User: The target is bacterial large ribosomal subunit protein uL18.

Target sequence: MSARVGKKAAGREAQRKKRHRRIRNRVQGTGERPRLVVFRSLKYIEGQVIDDDAGRTIVGLATRGSALAGFTPEGANPGVARAREAGRRLAERAVEAGVTKVVFDRAGYQYHGQVQAFAEGAREGGLQF

Starting minibinder: EEESEEELEERREFAAHRILYNLRHWARLKGRPELVTEEIVAEIEAAVRQPGGADTEAIVAEKNKFVEKLKRRQ

Computed backbone of the complex, before any changes:
């Protein structure tokens, strides 16, 4: 693969993939079935439950600060364990706010690892999707 | 707790990404993706670099603020 592939013209390959990904995201949250979106960085994962019609976030939770107070991750992959617990706690807060059904938006992240664990935790916490 | 300059910048970039992702998503659902201009992006980048601007509560407030701003430009 040529280094020039990442530039302007072959940036067409990279740009085409980016356009494809962005154009096809049509997940819409409503008040009855909000959007559960997940974001991941090197150190954190965050979920938000959003009513897109109202333009309002209903609940949000990130793995930073005291959000996971009282949780000690077990096993070989603490990041995955923390992601699962974060998903569970976010779902519990969403359920307390009256949300049971969501549409999942992985925000362009691959569905594996911490993203998958977060989604599994959210199901464990009572969200249907 | 100590946060390195690199960690802070990463957190700011992550904050901007989350605001922009949700704002662009909203604009696209309204059929108006063009409302998220380069100027709006620059304002968001500046907002997350204010003291406390990369915190979760600030991010939610900033997204709502920009949604209301764009509604006024219709």
């Amino acid at each position: 693969m040529s280094a020039r592939v990442g530039k302007k013209a072959a940036g067409r390959e990279a740009q085409r993939k980016k356009r494809h990904r962005r154009i096809r995201n049509r997940v819409q949250g409503t008040g009855e079935r909000p959007r559960l979106v997940v974001f991941r960085s090197l150190k954190y994962i965050e979920g938000q439950v959003i009513d897109d019609d109202a333009g309002r976030t209903i609940v949000g939770l990130a793995t930073r600060g005291s959000a996971l107070a009282g949780f000690t991750p077990e096993g070989a992959n603490p990041g995955v364990a923390r992601a699962r617990e974060a998903g569970r706690r976010l779902a519990e807060r969403a359920v307390e706010a009256g949300v049971t059904k969501v549409v999942f938006d992985r925000a362009g992240y691959q569905y594996h690892g911490q993203v998958q664990a977060f989604a599994e935790g959210a199901r464990e916490g009572g969200l249907q999707f | 707790e100590e946060e390195s300059e690199e960690e802070l910048e990463e957190r700011r970039e992550f904050a901007a990404h989350r605001i922009l992702y949700n704002l662009r998503h909203w604009a696209r659902l309204k059929g108006r993706p063009e409302l998220v201009t380069e100027e709006i992006v620059a304002e968001i980048e500046a907002a997350v670099r204010q003291p406390g601007g990369a915190d979760t509560e600030a991010i939610v407030a900033e997204k709502n603020k920009f949604v209301e701003k764009l509604k006024r430009r219709q």

Reply: All structures and outcomes here come from computation, with no affinity actually measured.

User: The first trial makes two swaps in the binder, Phe14Asp and Thr56Ser. What happens?

Reply: Phe14, in helix 1, rests against target Phe39, Arg40 and Ser41, while Thr56, in helix 3, grazes target Glu46 and Ala62. Predicted affinity is about the same, so the start remains the incumbent, the best design so far. Asp14 only brushes Ser41, and Ser56 keeps the same faint contacts. The contacts do not explain why losing the aromatic packing is tolerated.

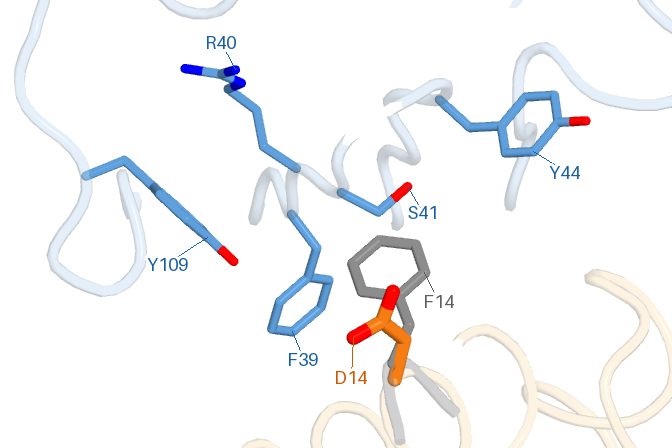
Phe14Asp beside target Phe39, Arg40 and Ser41, with the old side chain gray, the new one orange and target residues blue. Dashes in these pictures mark polar contacts in a single prediction; the text goes by what most predictions agree on, which may be fewer bonds.

User: What about Tyr21Gly with Leu29Pro?

Reply: Both sit in helix 1. Tyr21 hydrogen-bonds to target Asn25 and Asp105 and lies against Val37, Phe39, Asp105 and Ala107; Leu29 leans on target Gln28 and Asp52. Predicted affinity is far lower. Neither replacement holds a steady contact, the binder shifts, and its Asn22 loses hydrogen bonds to target Arg35 and Gln48. Glycine and proline both tend to destabilize helices, which may compound the lost contacts, but their effects cannot be separated.

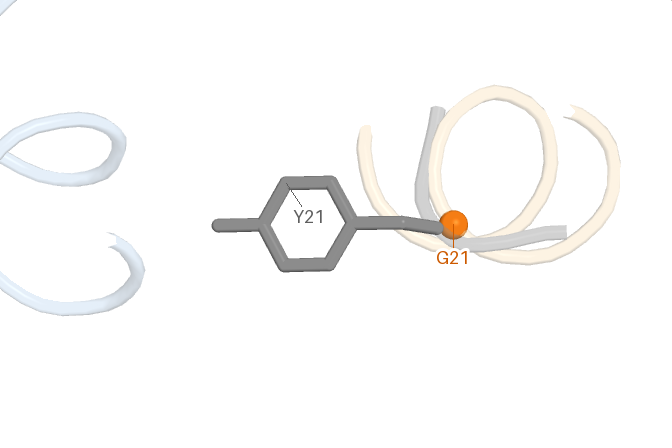
Tyr21Gly, with the old binder superimposed on the new pose.

User: How does Asn22Asp fare?

Reply: Asn22, in helix 1, makes those bonds to target Arg35 and Gln48 and also touches Ile50. The swap leaves predicted affinity far lower. The variant cannot be placed reliably, so its contacts are unknown. Asparagine's side chain both donates and accepts hydrogen bonds, whereas aspartate's only accepts, so this site may need the donor or resist burying a charge.

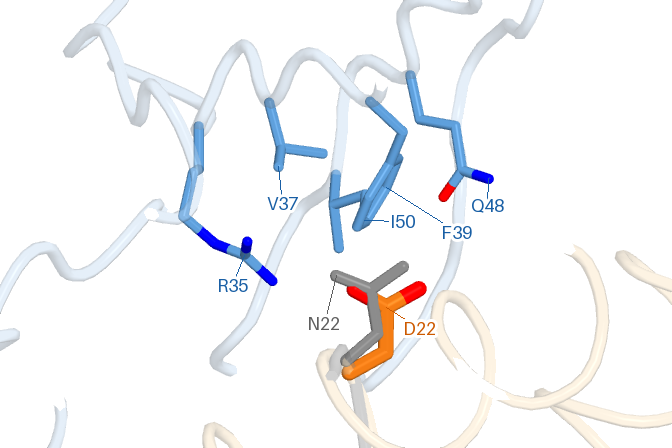
Asn22Asp overlaid on the earlier design's pose, near target Arg35, Gln48 and Ile50.

User: And Trp26Lys together with Leu29Tyr?

Reply: Trp26, in helix 1, skims target Asp52 and Gly55, and Leu29 sits against target Gln28 and Asp52. This pair has a much lower predicted affinity than the incumbent. Lys26 hydrogen-bonds to the backbone of target Asp52, while Tyr29 touches target Gln28 and bonds to Asp53. Perhaps these polar bonds make poor substitutes for the original hydrophobic side chains, though this trial cannot single out either swap.

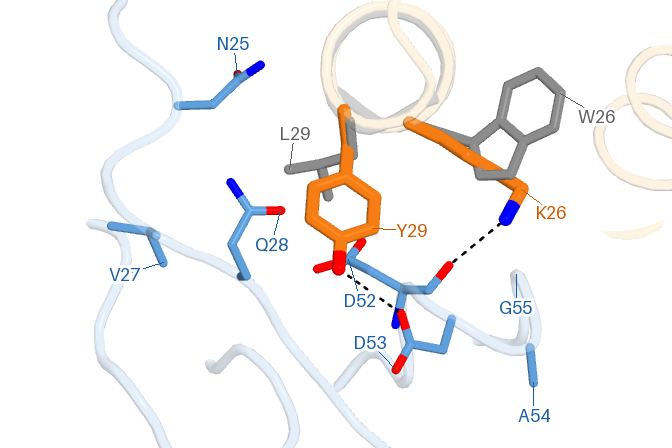
Leu29Tyr and Trp26Lys with target Gln28, Asp52, Asp53 and Gly55.

User: What does Tyr21Ile do alone?

Reply: It replaces the tyrosine that bonds to target Asn25 and Asp105 and covers Val37, Phe39 and Ala107. Predicted affinity comes out far lower. Ile21 makes no lasting target contact, and binder Asn22 loses its bond to target Arg35, despite some added packing from helix 3. The shorter, branched side chain probably cannot reach the surface that tyrosine covers.

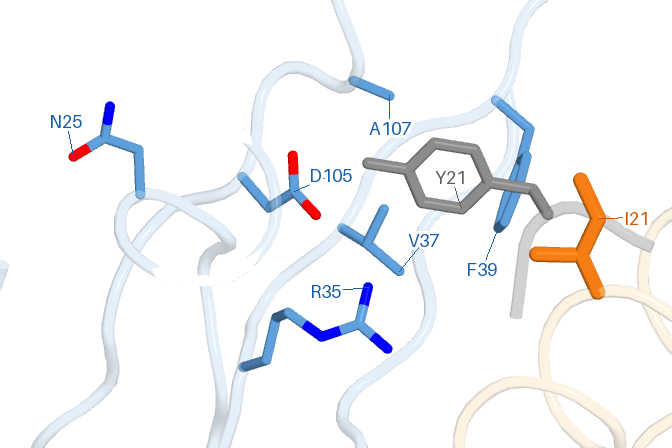
Tyr21Ile among target Asn25, Val37, Phe39, Asp105 and Ala107.

User: And Tyr21Phe, paired with His17Val?

Reply: Tyr21 has the same bonds and packing as before, and His17, one helical turn away, lightly touches target Phe39 and Tyr109. Again, predicted affinity is far lower. Phe21 still meets target Phe39 and Ala107 but lacks both hydrogen bonds, and Val17 has no steady contact. All three replacements at 21 lack the hydroxyl, which suggests that it matters, although His17Val may contribute here.

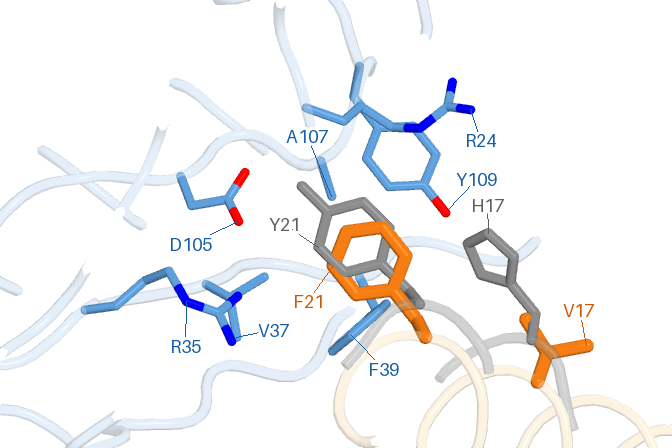
Tyr21Phe and His17Val near target Phe39, Asp105, Ala107 and Tyr109.

User: What comes of Val60Phe?

Reply: Val60, in helix 3, rests on target Thr57. Predicted affinity is higher, and this variant becomes the incumbent. Phe60 keeps that contact and also reaches target Gln48 and Gly60, so the larger hydrophobic side chain likely fills space that valine leaves open.

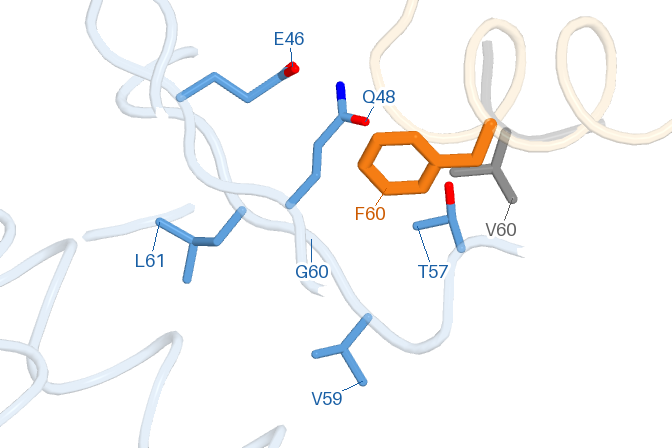
Val60Phe beside target Gln48, Thr57 and Gly60.

User: With Phe60 carried forward, what does Glu9Gln do?

Reply: Glu9 lies in helix 1 without a steady target contact. Predicted affinity is essentially unchanged, and the incumbent stays. Gln9 finds no partner either, so the charge here seems to matter little.

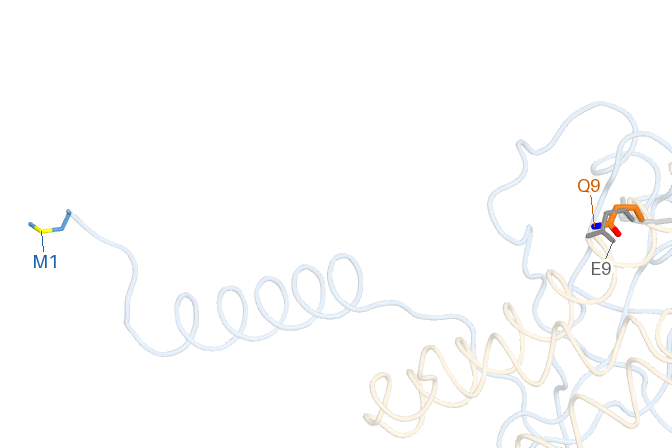
Glu9Gln, shown with target Met1.

User: How about Ile59Val with Phe60Ile?

Reply: In helix 3, Ile59 has no stable target contact, while Phe60 lies against target Gln48, Thr57 and Gly60. The pair gives a higher predicted affinity, and both swaps enter the incumbent. Binder Val59 grazes target Gln48, and Ile60 rests on target Thr57. Nearby, binder Thr56 now packs against and hydrogen-bonds to target Glu46, and binder Lys63 gains a bond to target Thr57. The smaller side chains may let the helix settle more snugly, but neither swap can take the credit alone.

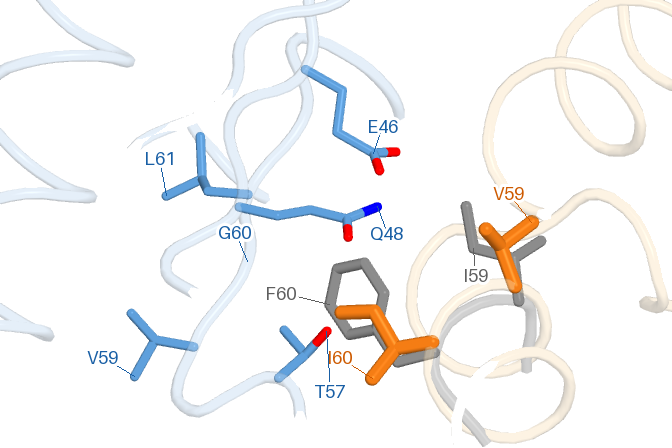
Phe60Ile and Ile59Val with target Glu46, Gln48, Thr57 and Gly60.

User: What is the effect of Lys63Leu?

Reply: Lys63, in helix 3, hydrogen-bonds to target Thr57 and the backbone of Gly55. With leucine, predicted affinity is lower. Leu63 only skims target Ile50 and Thr57, and binder Asn22 loses its packing against target Phe39. The likely cost is the two bonds, which a hydrocarbon side chain cannot make.

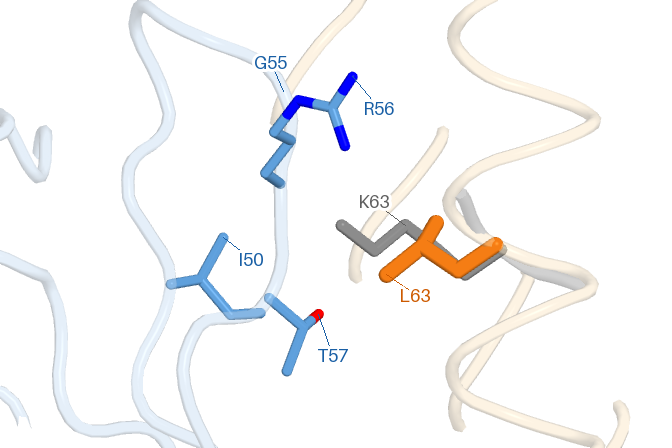
Lys63Leu near target Ile50, Gly55 and Thr57.

User: And Phe66Leu plus Arg73Leu?

Reply: Both are in helix 3, and neither touches the target steadily. Predicted affinity is higher, making this the new incumbent. The leucines have no steady target contacts either, so the contacts leave the gain unexplained. An effect on the binder's own fold is possible, from either swap or both.

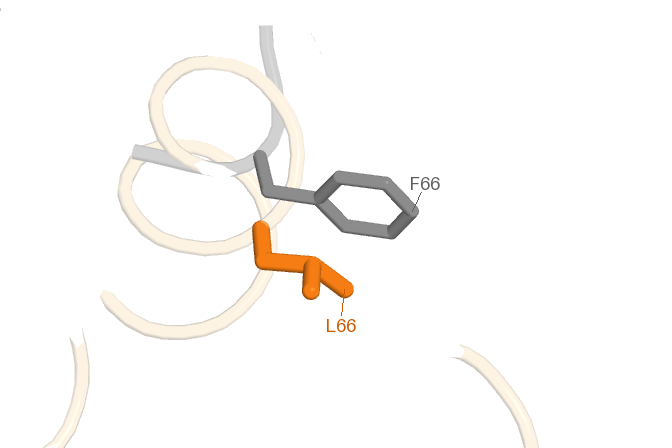
Phe66Leu in the binder.

User: What happens with Trp26Lys by itself?

Reply: Trp26 still makes only glancing contact with target Asp52 and Gly55. Predicted affinity ends up far lower. Lys26 bonds to the backbones of target Asp52 and Asp53, but binder Lys30 loses its own backbone bond to Asp53. Binder Asn22 and Asn64 also lose their packing against target Phe39 and Arg56, respectively. Tryptophan may brace the binder so that other residues line up, and its loss could be enough to explain the earlier result with Leu29Tyr.

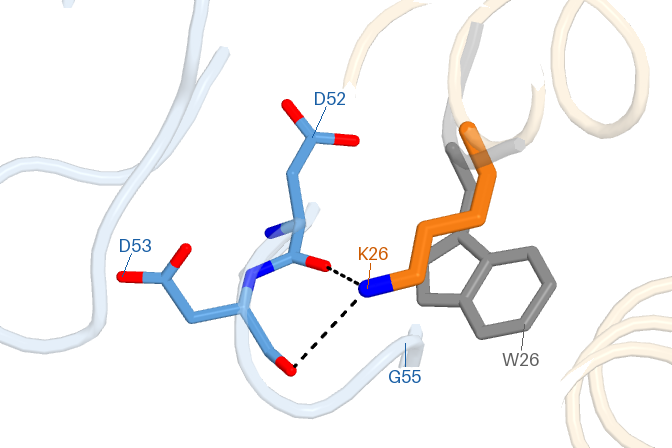
Trp26Lys beside target Asp52, Asp53 and Gly55.

User: How does Glu38Lys compare?

Reply: Glu38, in helix 2, has no regular partner on the target. There is no real change in predicted affinity, so the swap is not kept. Lys38 also lacks a partner, which probably explains why reversing the charge is tolerated.

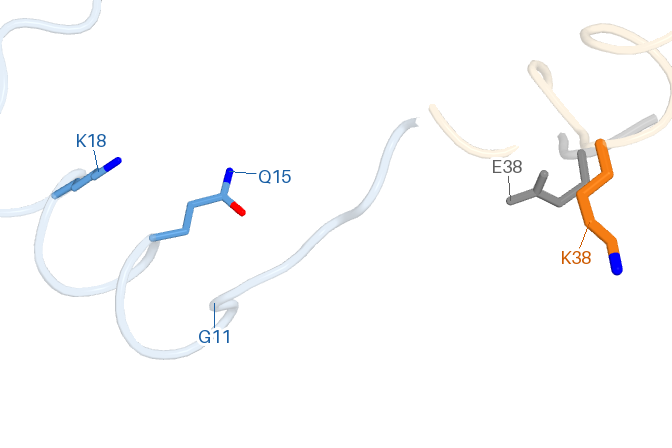
Glu38Lys with target Gly11, Gln15 and Lys18.

User: And Glu38Arg with Val41Leu?

Reply: Neither of these helix 2 residues engages the target steadily. Predicted affinity stays about level, and the incumbent stands. Arg38 and Leu41 add no lasting contacts, consistent with both positions lying outside the interface.

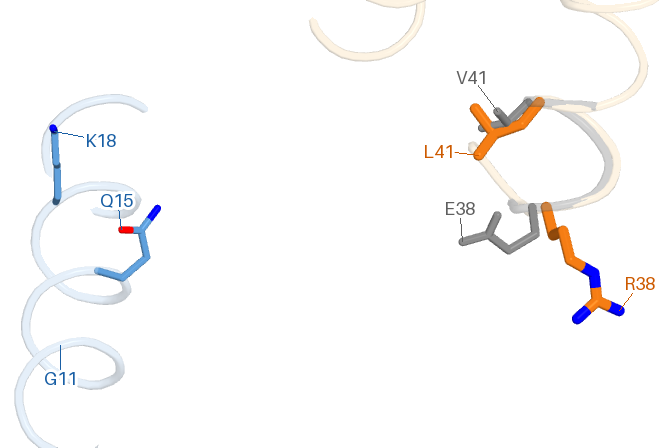
Glu38Arg and Val41Leu with target Gly11, Gln15 and Lys18.

User: What does Lys63Glu give?

Reply: The incumbent's Lys63 bonds to target Thr57 and the Gly55 backbone. Glutamate makes predicted affinity lower. Glu63 bonds to target Gln48 and Thr57 but not Gly55. Elsewhere, binder Glu10 gains a salt bridge to target Lys43, among other new contacts, while binder His17 and Asn22 lose their packing against target Phe39 and binder Lys30 loses its bond to target Asp53. Glutamate cannot donate a hydrogen bond to a backbone carbonyl as lysine can, which may be part of the cost.

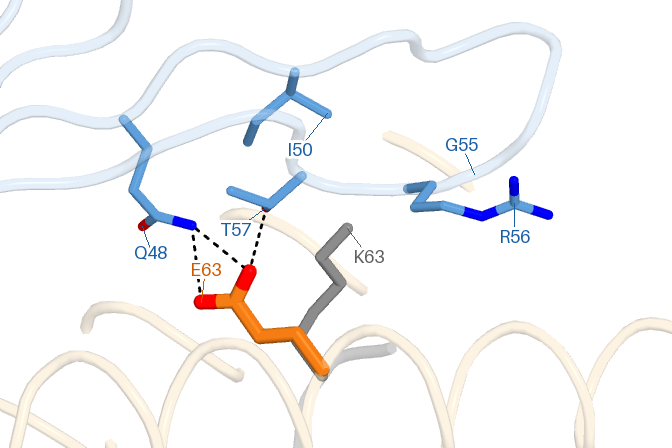
Lys63Glu near target Gln48, Gly55 and Thr57.

User: What about His25Asn with Lys63Gln?

Reply: His25, in helix 1, bonds to the backbone of target Val27 and leans on Arg35, while Lys63 bonds to target Gly55 and Thr57. Predicted affinity is lower for the pair. The binder's new Asn25 keeps the Val27 bond but loses the Arg35 packing, and Gln63 bonds to target Gln48 and Thr57. Either swap could be responsible, though the missing Gly55 bond is common to all three replacements at 63.

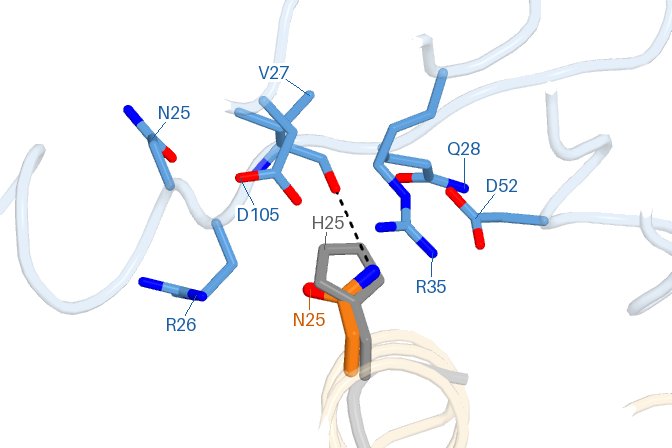
His25Asn among target Val27, Gln28 and Arg35.

User: Which design is best overall?

Reply: It is the incumbent carrying Ile59Val, Val60Ile, Phe66Leu and Arg73Leu relative to the start. Its predicted affinity is far higher than the starting design's, and its interface is modelled with confidence.

Final sequence: EEESEEELEERREFAAHRILYNLRHWARLKGRPELVTEEIVAEIEAAVRQPGGADTEAVIAEKNKLVEKLKRLQ

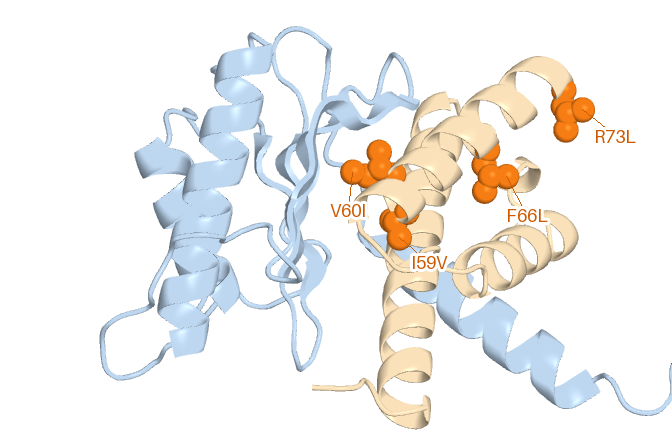
The whole final complex, with the target pale blue, the binder pale orange and side chains that differ from the start as orange spheres.

User: What does this target want from a binder?

Reply: The predictions favor a helix 1 that combines packing around target Phe39 with well-placed hydrogen bonds. Binder position 21 does best with tyrosine, its ring on that patch and its hydroxyl at target Asp105, and position 22 with a neutral asparagine bridging target Arg35 and Gln48. Binder Trp26 is strongly favored despite its sparse contacts. His25 and Leu29 look worth keeping, though they change only in paired swaps. Binder Glu7 and Arg18 form salt bridges to target Lys43 and Glu46, but no trial tests them.

In helix 3, the predictions favor a hydrophobic side chain larger than valine at 60, best as isoleucine alongside Val59, and a lysine at 63 that reaches target Gly55 and Thr57. Leucines at 66 and 73 help as a pair, for reasons that remain unclear.

Binder positions 9, 38 and 41 tolerate the swaps tried, as do 14 and 56 together. The changes to avoid, on these predictions, are removing the tyrosine at 21, or putting aspartate at 22, lysine at 26, helix-breaking residues in the binding stretch of helix 1, or a side chain at 63 that gives up the bond to the target's backbone.